# Minibinder variants against a pyridoxamine 5'-phosphate oxidase family protein

The target is a pyridoxamine 5'-phosphate oxidase family protein from Nitrososphaerota.

Target sequence: MTVISDEVAEFVQNERLGYVATVSPDCKPNLSPKGSIIRSGPESLAFADIRSPDTVENLESNDAVEVSVISPIIRRGYLFSGRGHIHKSGALFDDLIKKFRDMGIQSPINTVVVIDVDHISDTKSPLYDLGYTEEQIKDTWKRNYFENS

Starting binder: SYDFSDEEADRLVDIWVSKLEKDGNPKAKEIAELMKKKREEEGLDFFRENVSMIYDLLMLATNAGNEEAFDELLIAFES

Predicted complex (target, then binder):
Amino acid sequence: MTVISDEVAEFVQNERLGYVATVSPDCKPNLSPKGSIIRSGPESLAFADIRSPDTVENLESNDAVEVSVISPIIRRGYLFSGRGHIHKSGALFDDLIKKFRDMGIQSPINTVVVIDVDHISDTKSPLYDLGYTEEQIKDTWKRNYFENS
Amino acid sequence: SYDFSDEEADRLVDIWVSKLEKDGNPKAKEIAELMKKKREEEGLDFFRENVSMIYDLLMLATNAGNEEAFDELLIAFES
């Protein structure tokens, strides 16, 4: 397993949204958006699975999981790979429910997924290699949020 | 994470609500009402802090028809 640094955890907390990749029993990829990605421990992530049972169903047959957390504004992200474990009750489940409630999630939560992280990849725009600062990148990409409406 | 002013966030919420109100999915109308309520009752902090999440989910939901993205938006805004 791989330690999730405070810097990475803060990035994840600020983004909240991750894209969770799982594998179906017939070896098809599934990609599901989850707006509840958090660090649950030094080497683990967690998310709530409230209304999307396919991700849980896949993890019950194949625990391989990847999570992509990306900031489009600063053109950076992290890819987490590991193994997902289903929790539907118990002390860990209850502790994670409290964390999700503290984030403002009020929906009933039937399932929490805990991911033991085996590897973390840092991805970033080649613009950083050209000497652009985060602020310059934010200024450029911020306006995209207005143009598509 | 605080790169958007209150005025910009308020404008984004108007844009997002308008896009949702034009969508045919029943969940879109529900999400639009929840966004309006959250802005009225709690102000703009949540919106300013979560622009990229809301935008990405909204594009997946309304442009791509992704039902799970509608559900994630409901989760983010339900009380």

All structures and binding outcomes here are computed rather than measured, and may be mistaken.

## 1. What does V51→L + D56→Y do to the binder?

The calculation strongly disfavors this variant, so the starting binder remains the parent sequence. In helix 3, D56 lies against target L17 and hydrogen-bonds to target Y19, while tyrosine trades both contacts for target P72. Leucine at 51 loses valine's contact with target Y145 and only grazes I73. Either larger side chain may be a poor fit.

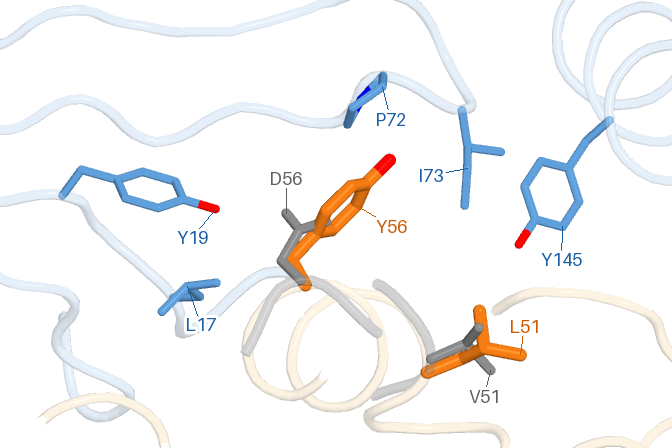
D56→Y + V51→L near target L17, Y19, P72, I73 and Y145, with old side chains gray, new ones orange and target residues blue. The close-ups each come from a single predicted structure, whose polar contacts are dashed; only those that persist from model to model count as bonds in the text.

## 2. How does L12→M + K19→R fare?

It is favored and becomes the parent sequence. In helix 1, methionine rests on target Y145 and F146 as leucine does, and neither residue at 19 has a lasting target contact. Elsewhere, binder F4 exchanges target F146 for W141, and binder Y2 gains a backbone hydrogen bond to target K138. Flexible methionine may let this region settle differently, but neither substitution is tested alone.

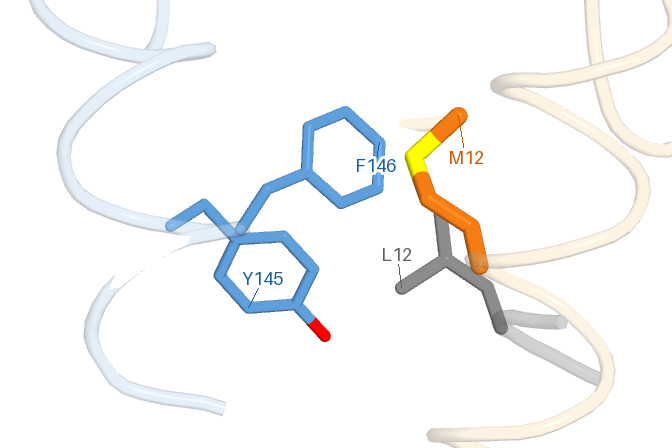
L12→M beside target Y145 and F146.

## 3. What happens with Y2→F + D71→Y?

This variant is disfavored and set aside. Y2, in the binder's opening loop, hydrogen-bonds to target E15 and S71 and lies against I73 and I74. Phenylalanine lacks the hydroxyl and holds no stable contact. In helix 4, tyrosine at 71 still touches target R51 but cannot form aspartate's salt bridge. Both polar losses plausibly matter.

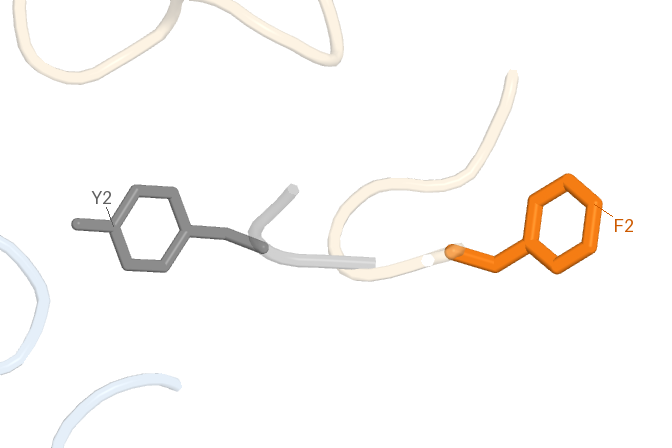
Y2→F, with the old binder laid onto the new pose.

## 4. How does M53→H + D56→F compare with the parent sequence?

It is strongly disfavored and is not kept. Histidine at 53 retains target L17 and G35 but loses R16. Phenylalanine at 56 nestles among target L17, Y19, I70 and P72, yet gives up the hydrogen bond to Y19. As in variant 1, an aromatic ring seems a poor exchange for that bond, though the accompanying substitution may contribute.

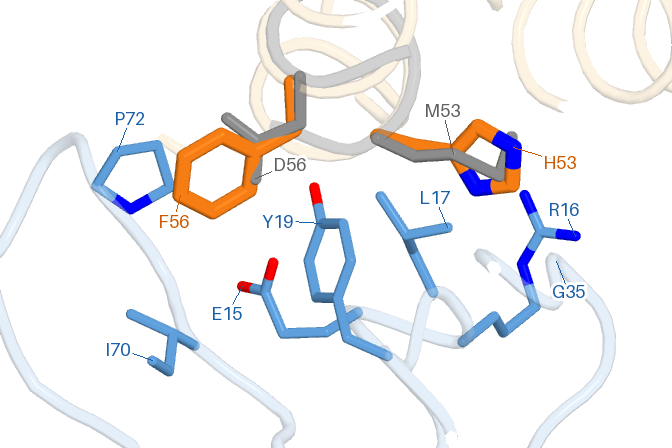
D56→F + M53→H among target R16, L17, Y19, G35, I70 and P72.

## 5. What is the effect of S1→H + L58→V?

The calculation favors the pair, and both are carried forward. Histidine at the binder's N-terminus rests against target N14, replacing a backbone hydrogen bond to it. Position 58 has no persistent target contact before or after. Binder M12 and V51 both gain contact with target W141, so the benefit may come from indirect repacking.

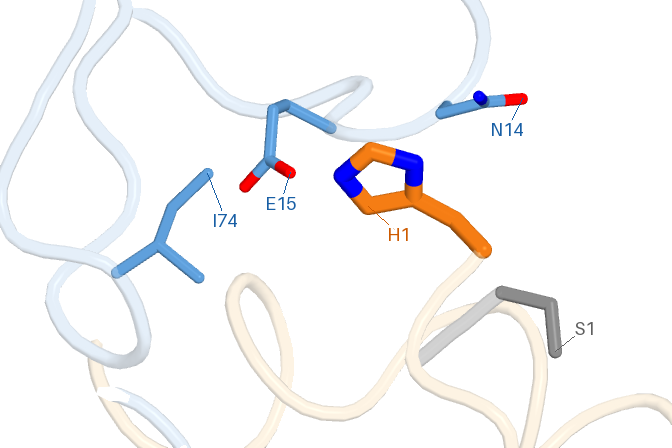
S1→H near target N14, E15 and I74.

## 6. Where does R11→Y + I15→H leave the design?

The calculation has no clear preference, and the parent sequence stays. In helix 1, tyrosine at 11 loses arginine's hydrogen bond to the backbone of target F146 but lies against both Y145 and F146. Histidine at 15 gains a hydrogen bond to target Y145 while losing F146 and S149. The gains and losses may roughly cancel.

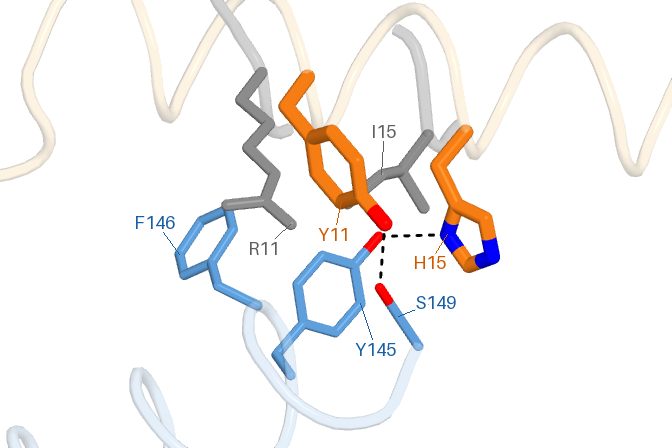
I15→H + R11→Y beside target Y145, F146 and S149.

## 7. What comes of E8→N + I75→L?

The variant is strongly disfavored and dropped. Short, neutral asparagine keeps target F146 but loses E8's salt bridge to target K142. In helix 4, I75 touches target I50, R51 and I105, whereas leucine, branched differently, reaches only I50. Charge at one site and shape at the other could both contribute.

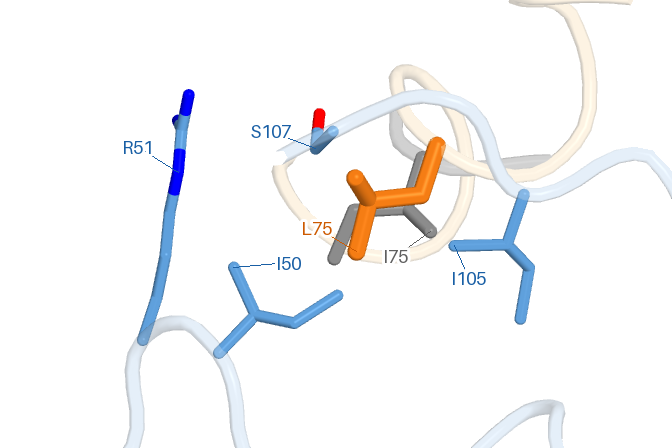
I75→L near target I50, R51, I105 and S107.

## 8. How does the calculation judge E8→R + F46→L?

It strongly disfavors the pair, leaving the parent sequence unchanged. Arginine at 8 forms a salt bridge with target E147 but abandons K142 and F146. Leucine at 46 loses only a faint contact with target R16. Together with variant 7, this suggests that position 8 is best served by an acid facing target K142.

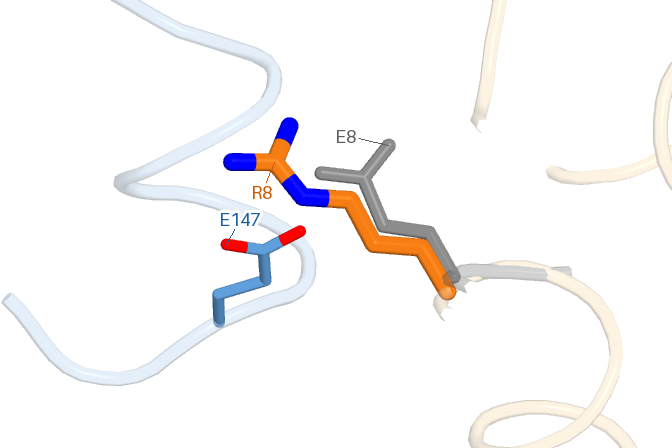
E8→R and target E147, with the old binder laid onto the new pose.

## 9. What follows from S52→D + S79→Y?

This pair is strongly disfavored and discarded. Binder S52 hydrogen-bonds to target E15. Aspartate gains contacts, including a hydrogen bond to target S71, but puts a negative charge beside E15, and repulsion may outweigh the gains. The binder's last residue only brushes target Q106, whether serine or tyrosine.

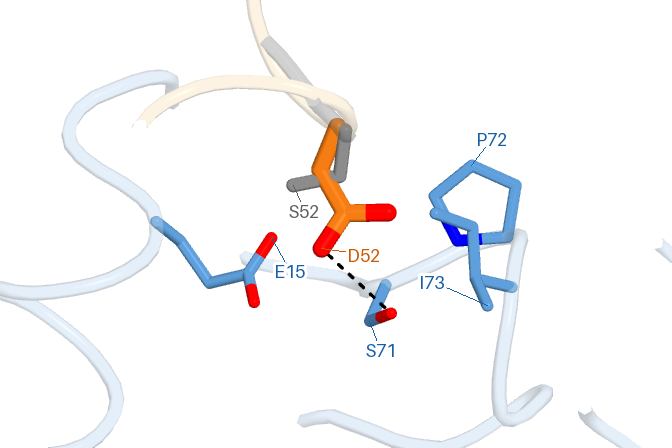
S52→D among target E15, S71, P72 and I73.

## 10. What does M53→V + Y55→M change?

The calculation disfavors it, so neither substitution is kept. Binder M53 spans target R16, L17 and G35, while the shorter valine meets only L17. Methionine at 55 retains tyrosine's partners, target P72, W141 and Y145. Lost reach at 53 is a plausible cause, though removing the aromatic ring at 55 may also cost something.

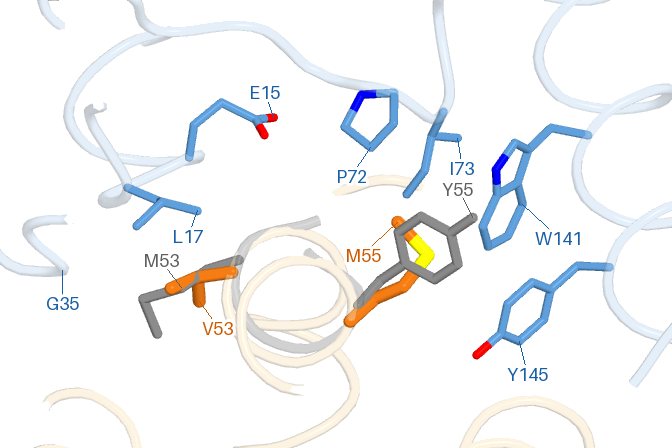
Y55→M + M53→V near target L17, G35, P72, W141 and Y145.

## 11. How does Y2→N + S52→F turn out?

It is disfavored, and the parent sequence stands. Asparagine at 2 loses tyrosine's network with target E15, S71, I73, I74 and K138, and merely grazes N14. Phenylalanine at 52 leans on target E15 and I73 but cannot replace serine's hydrogen bond. Binder D56 also loses its bond to target Y19, so the new packing seems to come at a high polar cost.

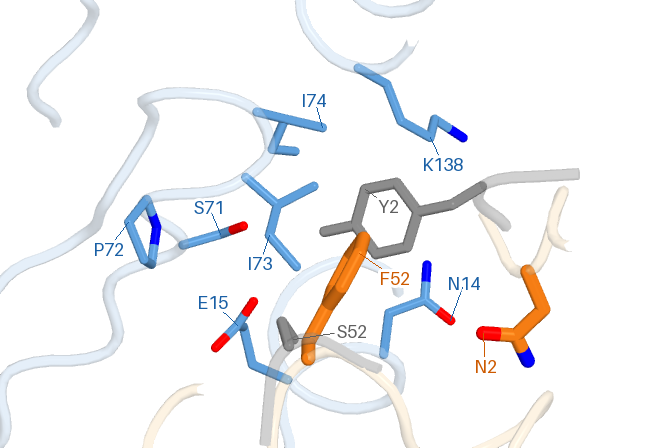
S52→F + Y2→N near target N14, E15, S71, I73, I74 and K138.

## 12. What about I15→V + E72→D?

This variant is disfavored and goes no further. Each side chain loses one carbon. Valine at 15 no longer touches target F146. Aspartate at 72 only skims target P33, K34 and G35, losing glutamate's hydrogen bond to the G35 backbone. Binder E78 also loses its salt bridge to target R51. Length appears to matter at one or both substituted sites.

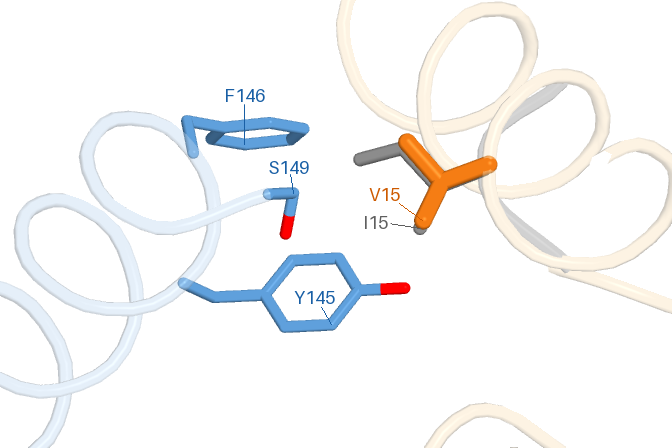
I15→V beside target Y145, F146 and S149.

## 13. Where does Y2→N + M53→A stand?

The calculation disfavors it, and it is not adopted. Asparagine at 2 has no lasting hold on the target, and alanine at 53 retains only target L17. Binder D3 gains a salt bridge to target K138, apparently too little to compensate for trimming two large interface side chains.

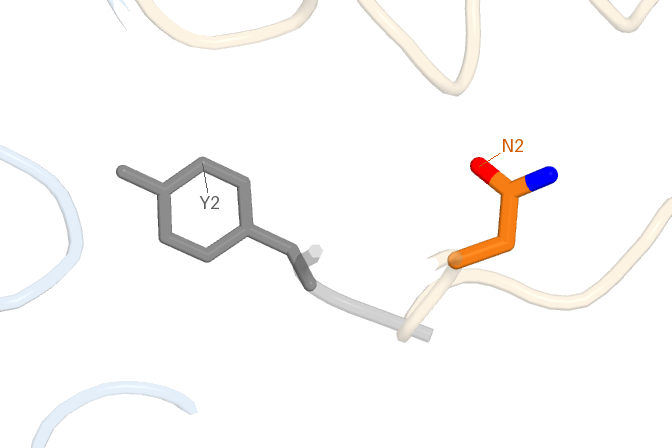
Y2→N, with the old binder laid onto the new pose.

## 14. What results from H1→G + E68→D?

The variant is neither favored nor disfavored, so the parent sequence is retained. Glycine at 1 replaces packing against target N14 with a backbone hydrogen bond. In helix 4, aspartate at 68 keeps the hydrogen bond to target S32 and the contact with P33. It loses the bond to target S52, which may be dispensable.

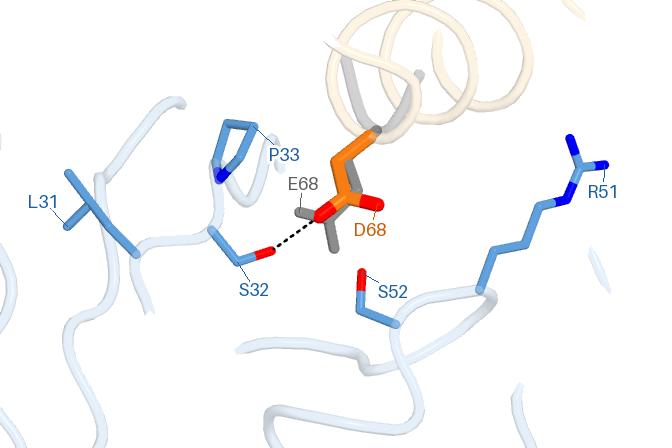
E68→D near target S32, P33, R51 and S52.

## 15. How does the design respond to F4→E + E72→Q?

It comes out about level with the parent sequence and is not carried forward. Glutamate at 4 trades phenylalanine's packing against target I73, K138, W141 and K142 for a salt bridge to K138. Glutamine at 72 preserves the contacts with target P33, K34 and G35. Read alongside variant 12, this suggests that reach matters more than charge at 72.

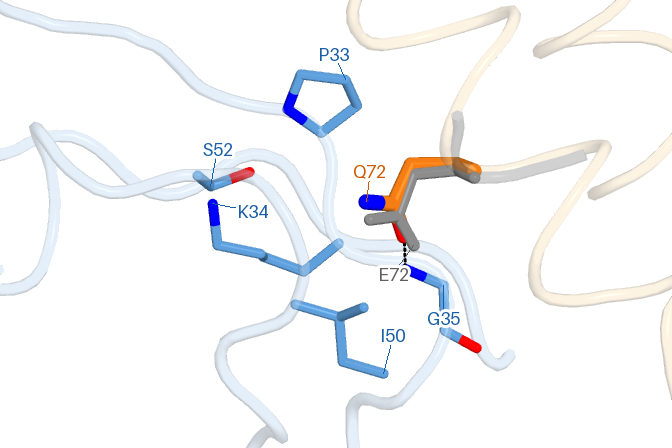
E72→Q beside target P33, K34 and G35.

## 16. What does H1→S + D56→Q do?

The calculation favors this variant, which becomes the parent sequence. Glutamine at 56 keeps target L17, P72 and the hydrogen bond to Y19, and adds a bond to the backbone of target I70. Its longer side chain ends in an amide that can both donate and accept hydrogen bonds, a likely advantage here. The restored serine at 1 hardly meets target N14, but its contribution cannot be separated.

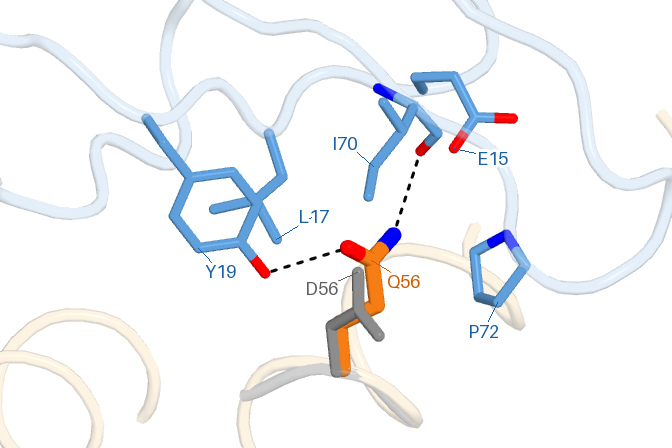
D56→Q among target L17, Y19, I70 and P72.

## 17. How does S52→L + L74→F fare?

It is strongly disfavored and is not kept. Leucine at 52 touches target P72 and I73 but loses the hydrogen bond to E15, and binder Y2 and F4 both lose target I73. Phenylalanine at 74 makes fuller contact with target R51. The lost bond and crowding around position 52 may outweigh that gain.

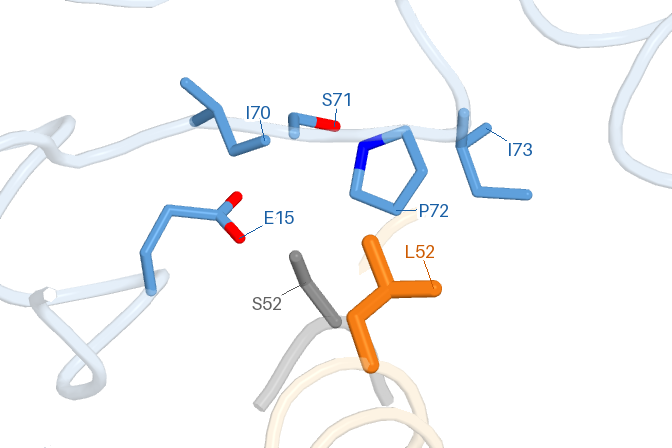
S52→L near target E15, S71, P72 and I73.

## Which design ranks highest?

Variant 16 does, and the calculation strongly favors it over the start, with a confidently predicted interface. It carries L12→M + K19→R + D56→Q + L58→V, with position 1 back at serine.

Final binder: SYDFSDEEADRMVDIWVSRLEKDGNPKAKEIAELMKKKREEEGLDFFRENVSMIYQLVMLATNAGNEEAFDELLIAFES

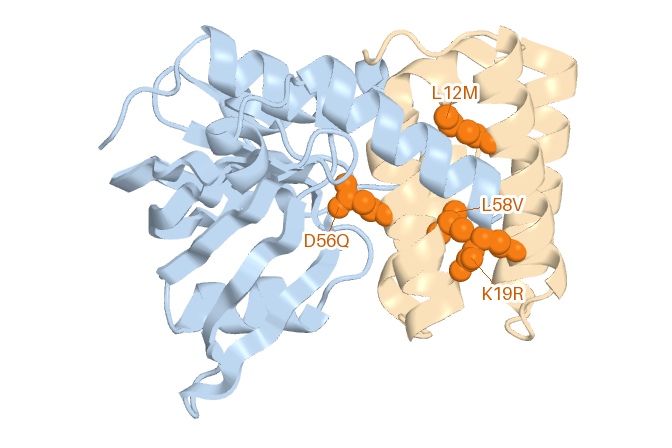
The whole final complex, with the target pale blue, the binder pale orange and side chains that differ from the start as orange spheres.

## What does this target want from a binder?

Since substitutions come in pairs, single-position preferences are inferences. In helix 3, the predictions favor a small, neutral hydrogen-bonding serine at 52 facing target E15, a long methionine at 53 across target R16, L17 and G35, and glutamine at 56 bonding to target Y19 and the I70 backbone.

Binder M12, I15, V51 and Y55 supply hydrophobic cover for the target's aromatic patch of W141, Y145 and F146. Nearby, the predictions favor tyrosine at 2, bonding to target E15 and S71, and glutamate at 8, paired with target K142. In helix 4, they favor an acid at 71 for target R51, glutamate or glutamine at 72 to reach target G35, and isoleucine at 75 against target I50 and I105.

The predictions argue against aromatic rings at 56, bulk or negative charge at 52, shorter side chains at 53 or 72, and removing the tyrosine at 2 or the acid at 8.